# Mutations in a nanobody designed against a bacterial acylphosphatase

Target, bacterial acylphosphatase: MTTVNLIVKGKVQGVFFRAEAKENADKLGVKGWIKNQPDGNVEIMAKGSQEAIDAFIAWCRKGSKRAAVTDVIVTPLHLEDFGSFDIIR

Starting nanobody, numbered sequentially along the chain: QVQLQESGGGLVQPGGSLRLSCAASGSIDSILLVGWYRQAPGKQREPVAISTYSGRILYAEPVKGRFTISRDNAQNKVYLQMNSLKPEDTAVYYCWLRLITSRNASWGQGTQVTVSS

The predicted pose of the binder on its target:
Amino acid sequence: MTTVNLIVKGKVQGVFFRAEAKENADKLGVKGWIKNQPDGNVEIMAKGSQEAIDAFIAWCRKGSKRAAVTDVIVTPLHLEDFGSFDIIR
Amino acid sequence: QVQLQESGGGLVQPGGSLRLSCAASGSIDSILLVGWYRQAPGKQREPVAISTYSGRILYAEPVKGRFTISRDNAQNKVYLQMNSLKPEDTAVYYCWLRLITSRNASWGQGTQVTVSS
Repeated sequence: MTTVNLIVKGKVQGVFFRAEAKENADKLGVKGWIKNQPDGNVEIMAKGSQEAIDAFIAWCRKGSKRAAVTDVIVTPLHLEDFGSFDIIR
Repeated sequence: QVQLQESGGGLVQPGGSLRLSCAASGSIDSILLVGWYRQAPGKQREPVAISTYSGRILYAEPVKGRFTISRDNAQNKVYLQMNSLKPEDTAVYYCWLRLITSRNASWGQGTQVTVSS
């Protein structure tokens, strides 16, 4: 099992990014949360198998259909367990 | 460039308390993650307590309820209050952060915490 913090930079708010990220996380069995930040970026905590996390990160680098992702900052952090993948408002 | 300096380590008996301090200096723009790692002899360095970009606090399971991370933003300091210390908490404790402008984390030099009877 692998846990990562992700910071997704770019045009990633107001473009359905969090909703599509949740759909992908649920398909992959990735648990955690996703939240918009005041600076326009998105923060994610994600836990899953190494394969699932790698696939989820790859999706994040592509982004939702209307997003323009410029960077994904990945930080391994294994500190917490999660029961689902939640959008935090 | 960010420099981190830890202090507050030492020798303490089981059940005792210590407060670690980390002073951050240099160009501190937007902090993504800040907190504490530790490395016990013969072990890999592990995260202990992290304050995330959203302000949520994460603790390693063995320290939950005993350790508390806090910040003084005006002074660019981060603290780790360690209560109910156990011999298993013996380690070098490192202050750690990541800035939005850096691909690499910044580490302090570490402060030794020894818990023994």

All structures and effects described here are predictions from a structural model and have not been verified by measurement.

1. Val34Ala, in CDR1, left computed binding essentially unchanged from the starting design, which served as the first reference. Neither side chain made lasting contact with the target. Elsewhere, binder Tyr53 reached target Asn41 and binder Arg56 formed a salt bridge with target Glu80, while binder Leu32 lost target Ile73. The mutation was not kept.

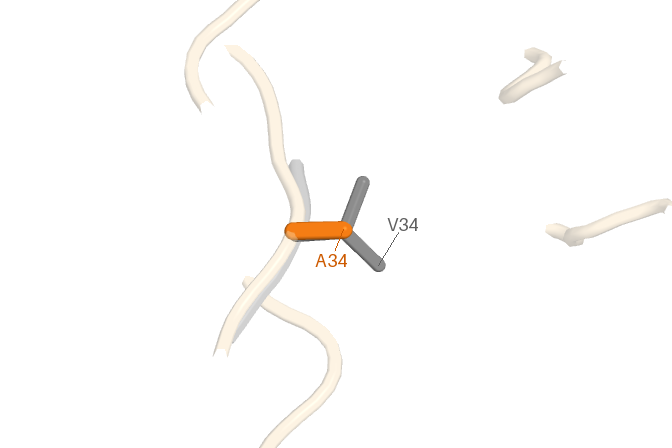
Val34Ala, with the old side chain in gray and the new in orange; target residues, blue in the close-ups, are too distant to be drawn here. Each close-up shows one of several predicted models, with close polar atoms joined by dashes; the text counts only contacts that most of the models share.

2. Thr52Glu and Tyr53Arg, together in CDR2, were predicted to diminish binding greatly, and the mutant could not be placed reliably on the target. In the reference, Thr52 only grazed target Trp33 and Glu43. Tyr53 lay against target Ile7, Gln37, Asp39 and Glu43, hydrogen-bonding to Asp39 and, through its backbone, to Glu43. Losing this ring or bringing a carboxylate near Glu43 could each have been costly, but the effects could not be separated.

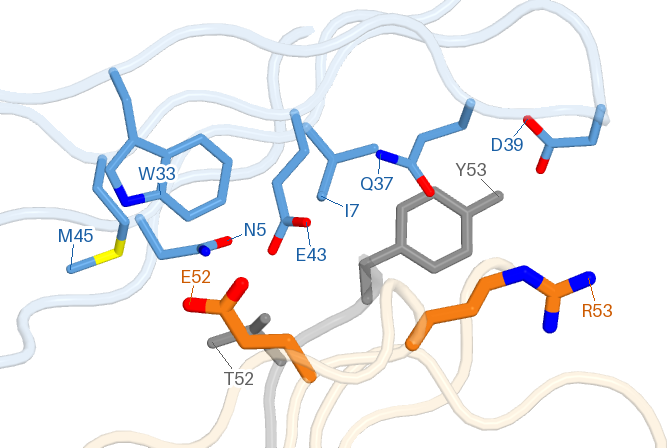
Thr52Glu and Tyr53Arg laid onto the reference pose, near target Ile7, Trp33, Gln37, Asp39 and Glu43.

3. The mutant carrying Leu33Ile in CDR1 and Arg98Gly in CDR3 was expected to be a much weaker binder, with no dependable binding geometry. Leu33 had rested against target Asn5 and Thr75, while Arg98 had hydrogen-bonded to Thr75 and the backbone of target Val74. Both mutations thus altered contacts with the same target strand, and neither could be blamed individually.

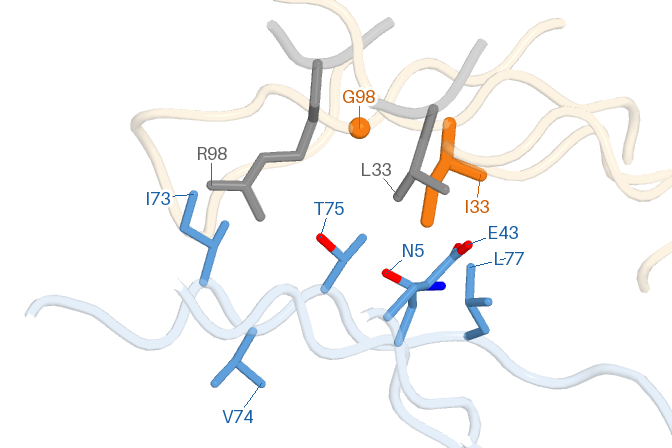
Leu33Ile and Arg98Gly beside target Asn5, Val74 and Thr75.

4. Arg98Thr alone made no appreciable difference to predicted binding. The short threonine lost the hydrogen bonds to target Val74 and Thr75 and found no lasting contact in their place. Those bonds therefore appeared dispensable, perhaps because water can satisfy exposed polar groups about as well as a flexible arginine. The reference retained Arg98.

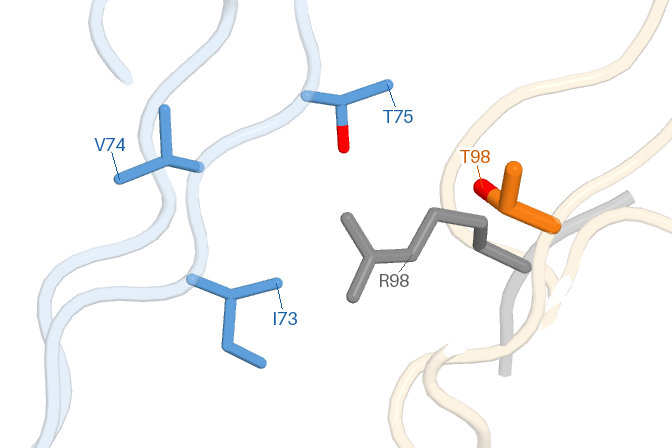
Arg98Thr beside target Ile73, Val74 and Thr75.

5. With Tyr53Thr and Arg98Trp, computed binding went down sharply and the position of the nanobody became uncertain. Threonine was probably too short to span the surface from target Ile7 to Asp39 as tyrosine had. The bulky tryptophan may also have fitted poorly beside target Val74 and Thr75, so the loss belonged to the pair.

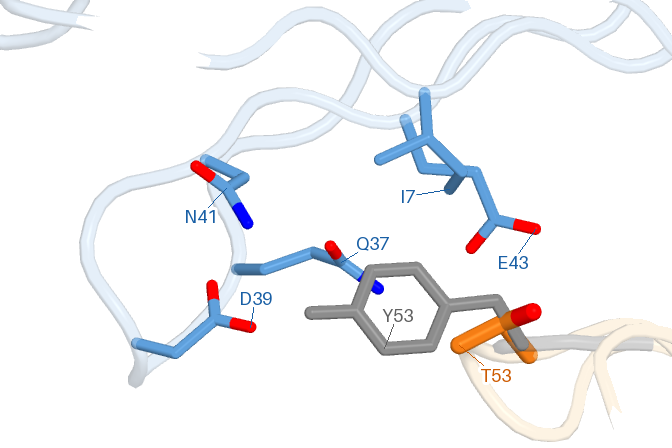
Tyr53Thr near target Ile7, Gln37, Asp39 and Glu43.

6. Leu33Ile combined with Ser54Gln was predicted to bind far more weakly, again without a trustworthy pose. Ser54, in CDR2, had hydrogen-bonded to target Glu43 through both its hydroxyl and its backbone, an arrangement that a longer glutamine might not reproduce. However, Leu33Ile had also been present in mutant 3, and disturbed packing at target Asn5 and Thr75 was an equally plausible cause.

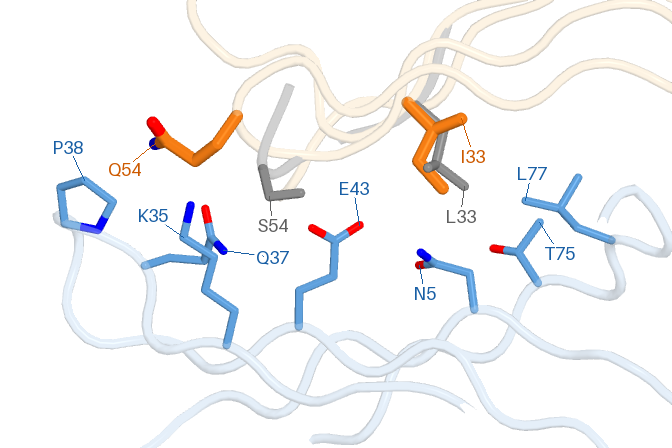
Leu33Ile and Ser54Gln laid onto the reference pose, near target Asn5, Lys35, Glu43 and Thr75.

7. The modelled interface deteriorated with Tyr59Trp and Arg98His. Tyr59, in CDR2, had only brushed target Leu79, and tryptophan added merely a faint contact with target Glu80. His98 gave up the arginine's hydrogen bonds and skimmed target Ile73, while binder Ile100 gained a backbone hydrogen bond to target Lys9. Since mutant 4 had lost the same arginine bonds without penalty, the contacts did not readily explain the decline.

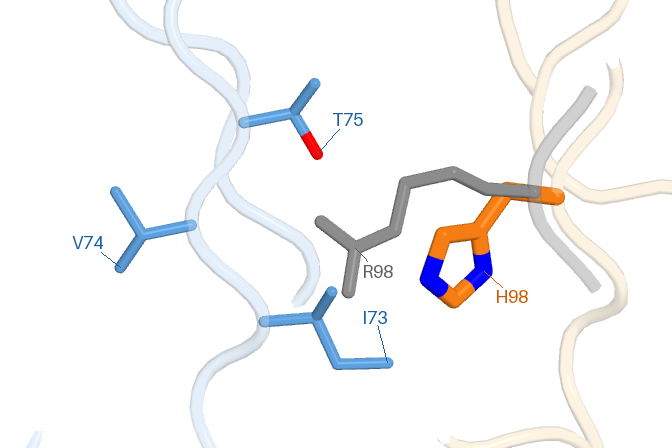
Arg98His beside target Ile73, Val74 and Thr75.

8. Leu33Thr on its own was predicted to diminish binding severely, and the model no longer settled on a credible complex. Threonine is shorter and more polar than leucine and probably could not reproduce its fit against target Asn5 and Thr75. Like the isoleucine of mutants 3 and 6, it also branches at the β-carbon, suggesting that bulk close to the backbone was poorly accommodated here.

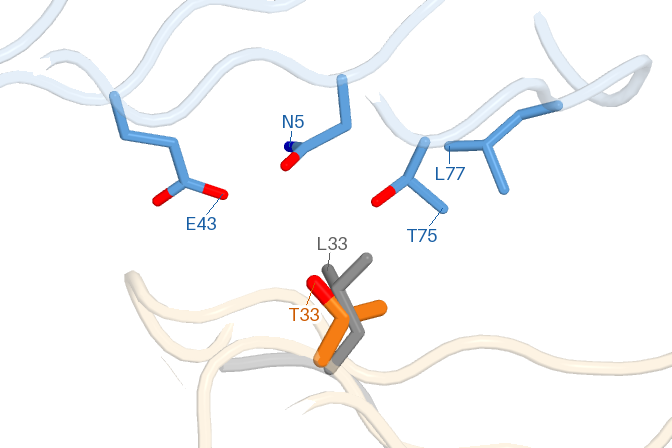
Leu33Thr near target Asn5, Glu43, Thr75 and Leu77.

9. Tyr53Leu with Arg103Pro gave a mutant expected to be a far weaker binder, and its placement was unreliable. Leucine removed the aromatic ring and hydroxyl from the binder's contact with target Ile7, Gln37, Asp39 and Glu43. Arg103 had made only marginal contact with target Asp71, although proline could have reshaped CDR3.

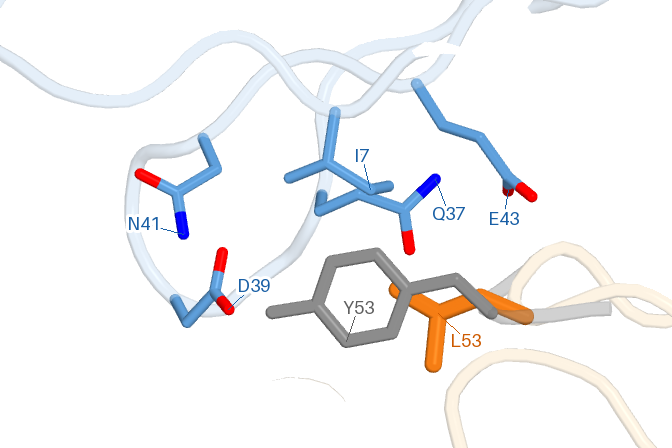
Tyr53Leu among target Ile7, Gln37, Asp39, Asn41 and Glu43.

10. Tyr53Leu alone also sent computed binding steeply down and left the pose unresolved, so the proline was not needed to account for the previous result. Hydrophobicity by itself seemed insufficient at this largely polar site. Tyrosine offered both a flat surface for target Ile7 and a hydrogen bond to target Asp39, whereas the leucine side chain had less reach and no donor.

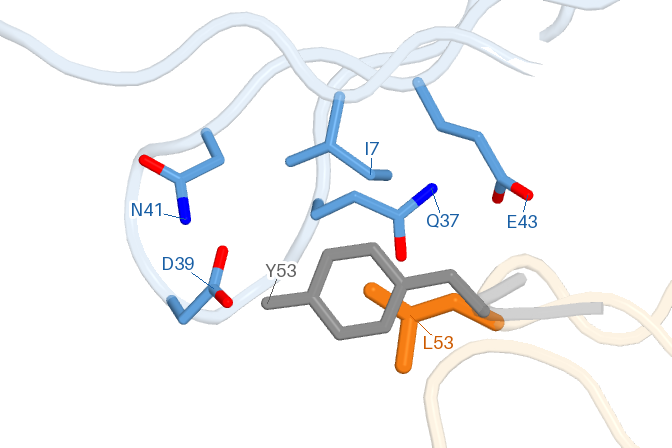
The single mutation Tyr53Leu near target Ile7, Gln37 and Asp39.

11. Arg56Ile, in CDR2, was predicted to boost binding, and this mutant became the reference. Both residues lay against target Trp33, but isoleucine presumably offered the indole a compact nonpolar partner without a flexible, charged chain. Binder Ser54 also gained a hydrogen bond to target Gln37, and framework Lys64 formed a salt bridge with target Glu80, so part of the benefit may have been indirect.

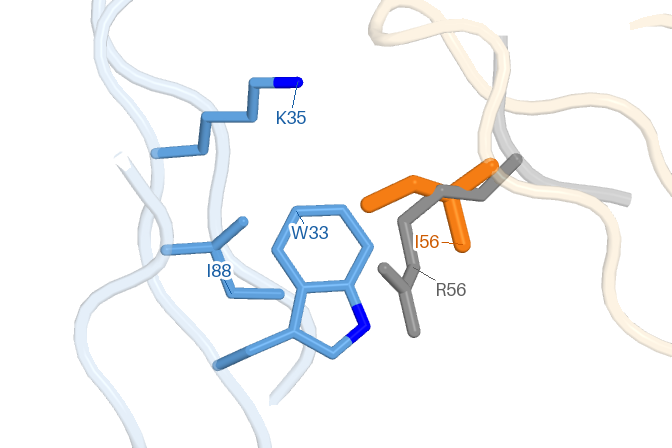
Arg56Ile beside target Trp33, Lys35 and Ile88.

12. Tyr53Arg, made on the Ile56 reference, was predicted to bind more weakly. Arginine formed a salt bridge with target Asp39 and kept the backbone hydrogen bond to target Glu43, but lost the broad packing of the tyrosine. Binder Ser54 gained contact with target Trp33, and binder Leu32 lost target Ile73. Charge complementarity apparently did not make up for the ring, and Tyr53 was retained.

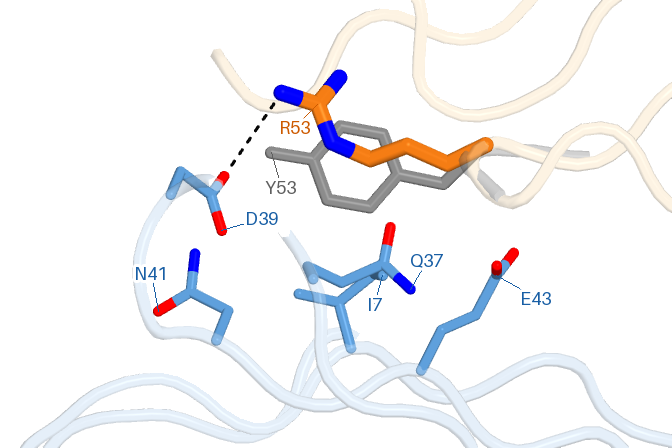
Tyr53Arg near target Ile7, Gln37, Asp39 and Glu43.

13. With Thr52His and Ser54Glu, the modelled interface deteriorated greatly and the nanobody shifted on the target. His52 kept the contact with target Trp33 and added packing and a hydrogen bond to target Glu43. Glu54 traded the serine's hydrogen bonds to target Gln37 and Glu43 for a salt bridge with target Lys35. In the shifted pose, binder Leu33 and Trp96 reached target Leu77, and binder Lys64 paired with target Asp81. However, binder Leu32, Leu33 and Tyr53 lost target Ile73, Thr75 and Ile7, respectively. One or both larger side chains probably displaced the binder, at a cost that the new contacts did not repay.

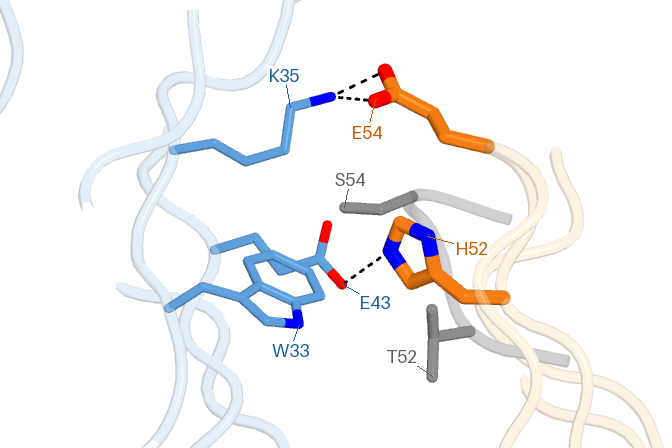
Thr52His and Ser54Glu near target Trp33, Lys35 and Glu43, with the reference laid onto the mutant's pose.

14. Computed binding went up with Leu32Ile in CDR1 and Asn104Gly in CDR3, and both were carried into a new reference. Ile32 kept the contact with target Ile7 but not with Ile73, while neighbouring Leu33 extended to target Leu77. Neither residue at position 104 had a lasting target contact. Better seating of CDR1 or relief of backbone strain by glycine could have helped, but neither mutation was tested alone.

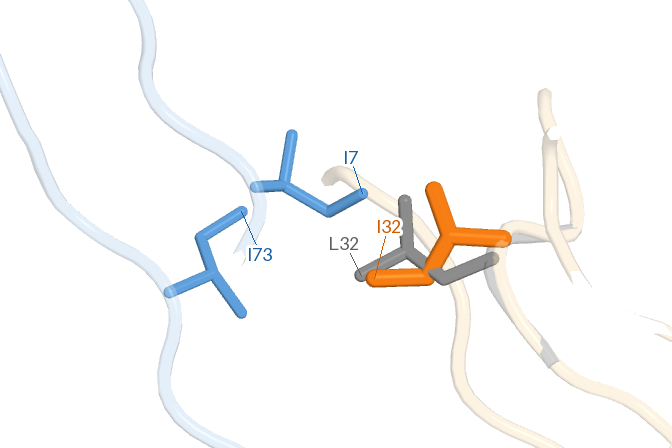
Leu32Ile beside target Ile7 and Ile73.

15. Leu33Gly was expected to yield a weaker binder and was not kept. Deleting the side chain removed the contacts with target Asn5, Thr75 and Leu77. Binder Tyr53 also lost its packing against target Asp39, although binder Ile100 gained contact with target Lys9. The pose survived, unlike with threonine, hinting that a gap was less disruptive than an ill-fitting side chain, though the two mutants had different references.

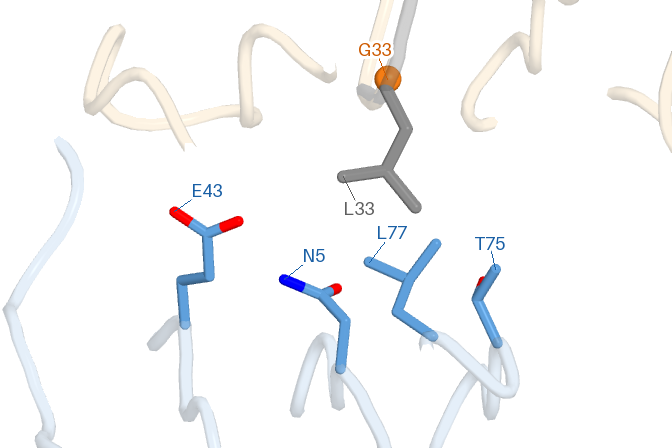
Leu33Gly near target Asn5, Thr75 and Leu77.

16. Ile100Val, in CDR3, was predicted to diminish binding. Isoleucine had lightly touched target Lys9, Asp39, Asn41 and Ile73, whereas valine made firmer contact with Lys9 only. Binder Leu33 lost target Leu77, and the salt bridge between binder Lys64 and target Glu80 disappeared. The smaller residue may have let the nanobody settle slightly differently, and Ile100 was retained.

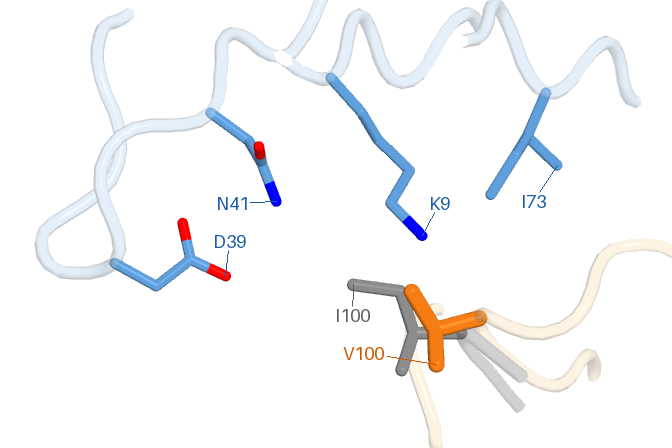
Ile100Val near target Lys9, Asp39, Asn41 and Ile73.

The best design overall was mutant 14, carrying Leu32Ile, Arg56Ile and Asn104Gly. It was predicted to bind far more tightly than the starting nanobody, with a confidently modelled interface.

Final sequence: QVQLQESGGGLVQPGGSLRLSCAASGSIDSIILVGWYRQAPGKQREPVAISTYSGIILYAEPVKGRFTISRDNAQNKVYLQMNSLKPEDTAVYYCWLRLITSRGASWGQGTQVTVSS

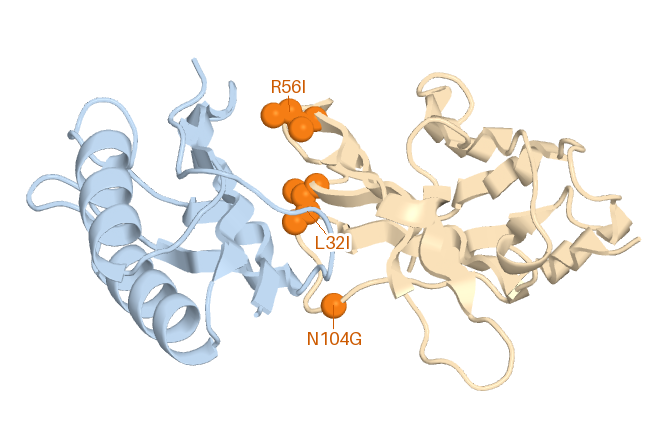
The final complex, with the target in pale blue, the binder in pale orange and the side chains that differ from the start as orange spheres.

The predictions favored a binder that covered the target's strands with closely fitting side chains. In CDR2, they favored tyrosine at position 53, spanning target Ile7, Gln37, Asp39 and Glu43, and nonpolar isoleucine at 56 against target Trp33. The small hydroxyl residues Thr52 and Ser54 were best left in place, with Ser54 hydrogen-bonding to target Gln37 and Glu43, although both were altered only in double mutants. In CDR1, the model preferred leucine at 33 against target Asn5, Thr75 and Leu77. Isoleucine at 32, against target Ile7, was favored in combination with Gly104.

Binder Pro47, Ile50 and Leu58 covered the hydrophobic patch formed by target Met45, Leu77 and Leu79, Trp96 met target Thr75, and Lys64 paired with target Glu80, but none of these binder positions was varied. Position 98 tolerated threonine in place of arginine, while position 100 preferred isoleucine to valine. The predictions argued against replacing Tyr53, against glycine or β-branched residues at 33, and against enlarging positions 52 and 54 together. New salt bridges did not compensate when they came at the expense of close packing.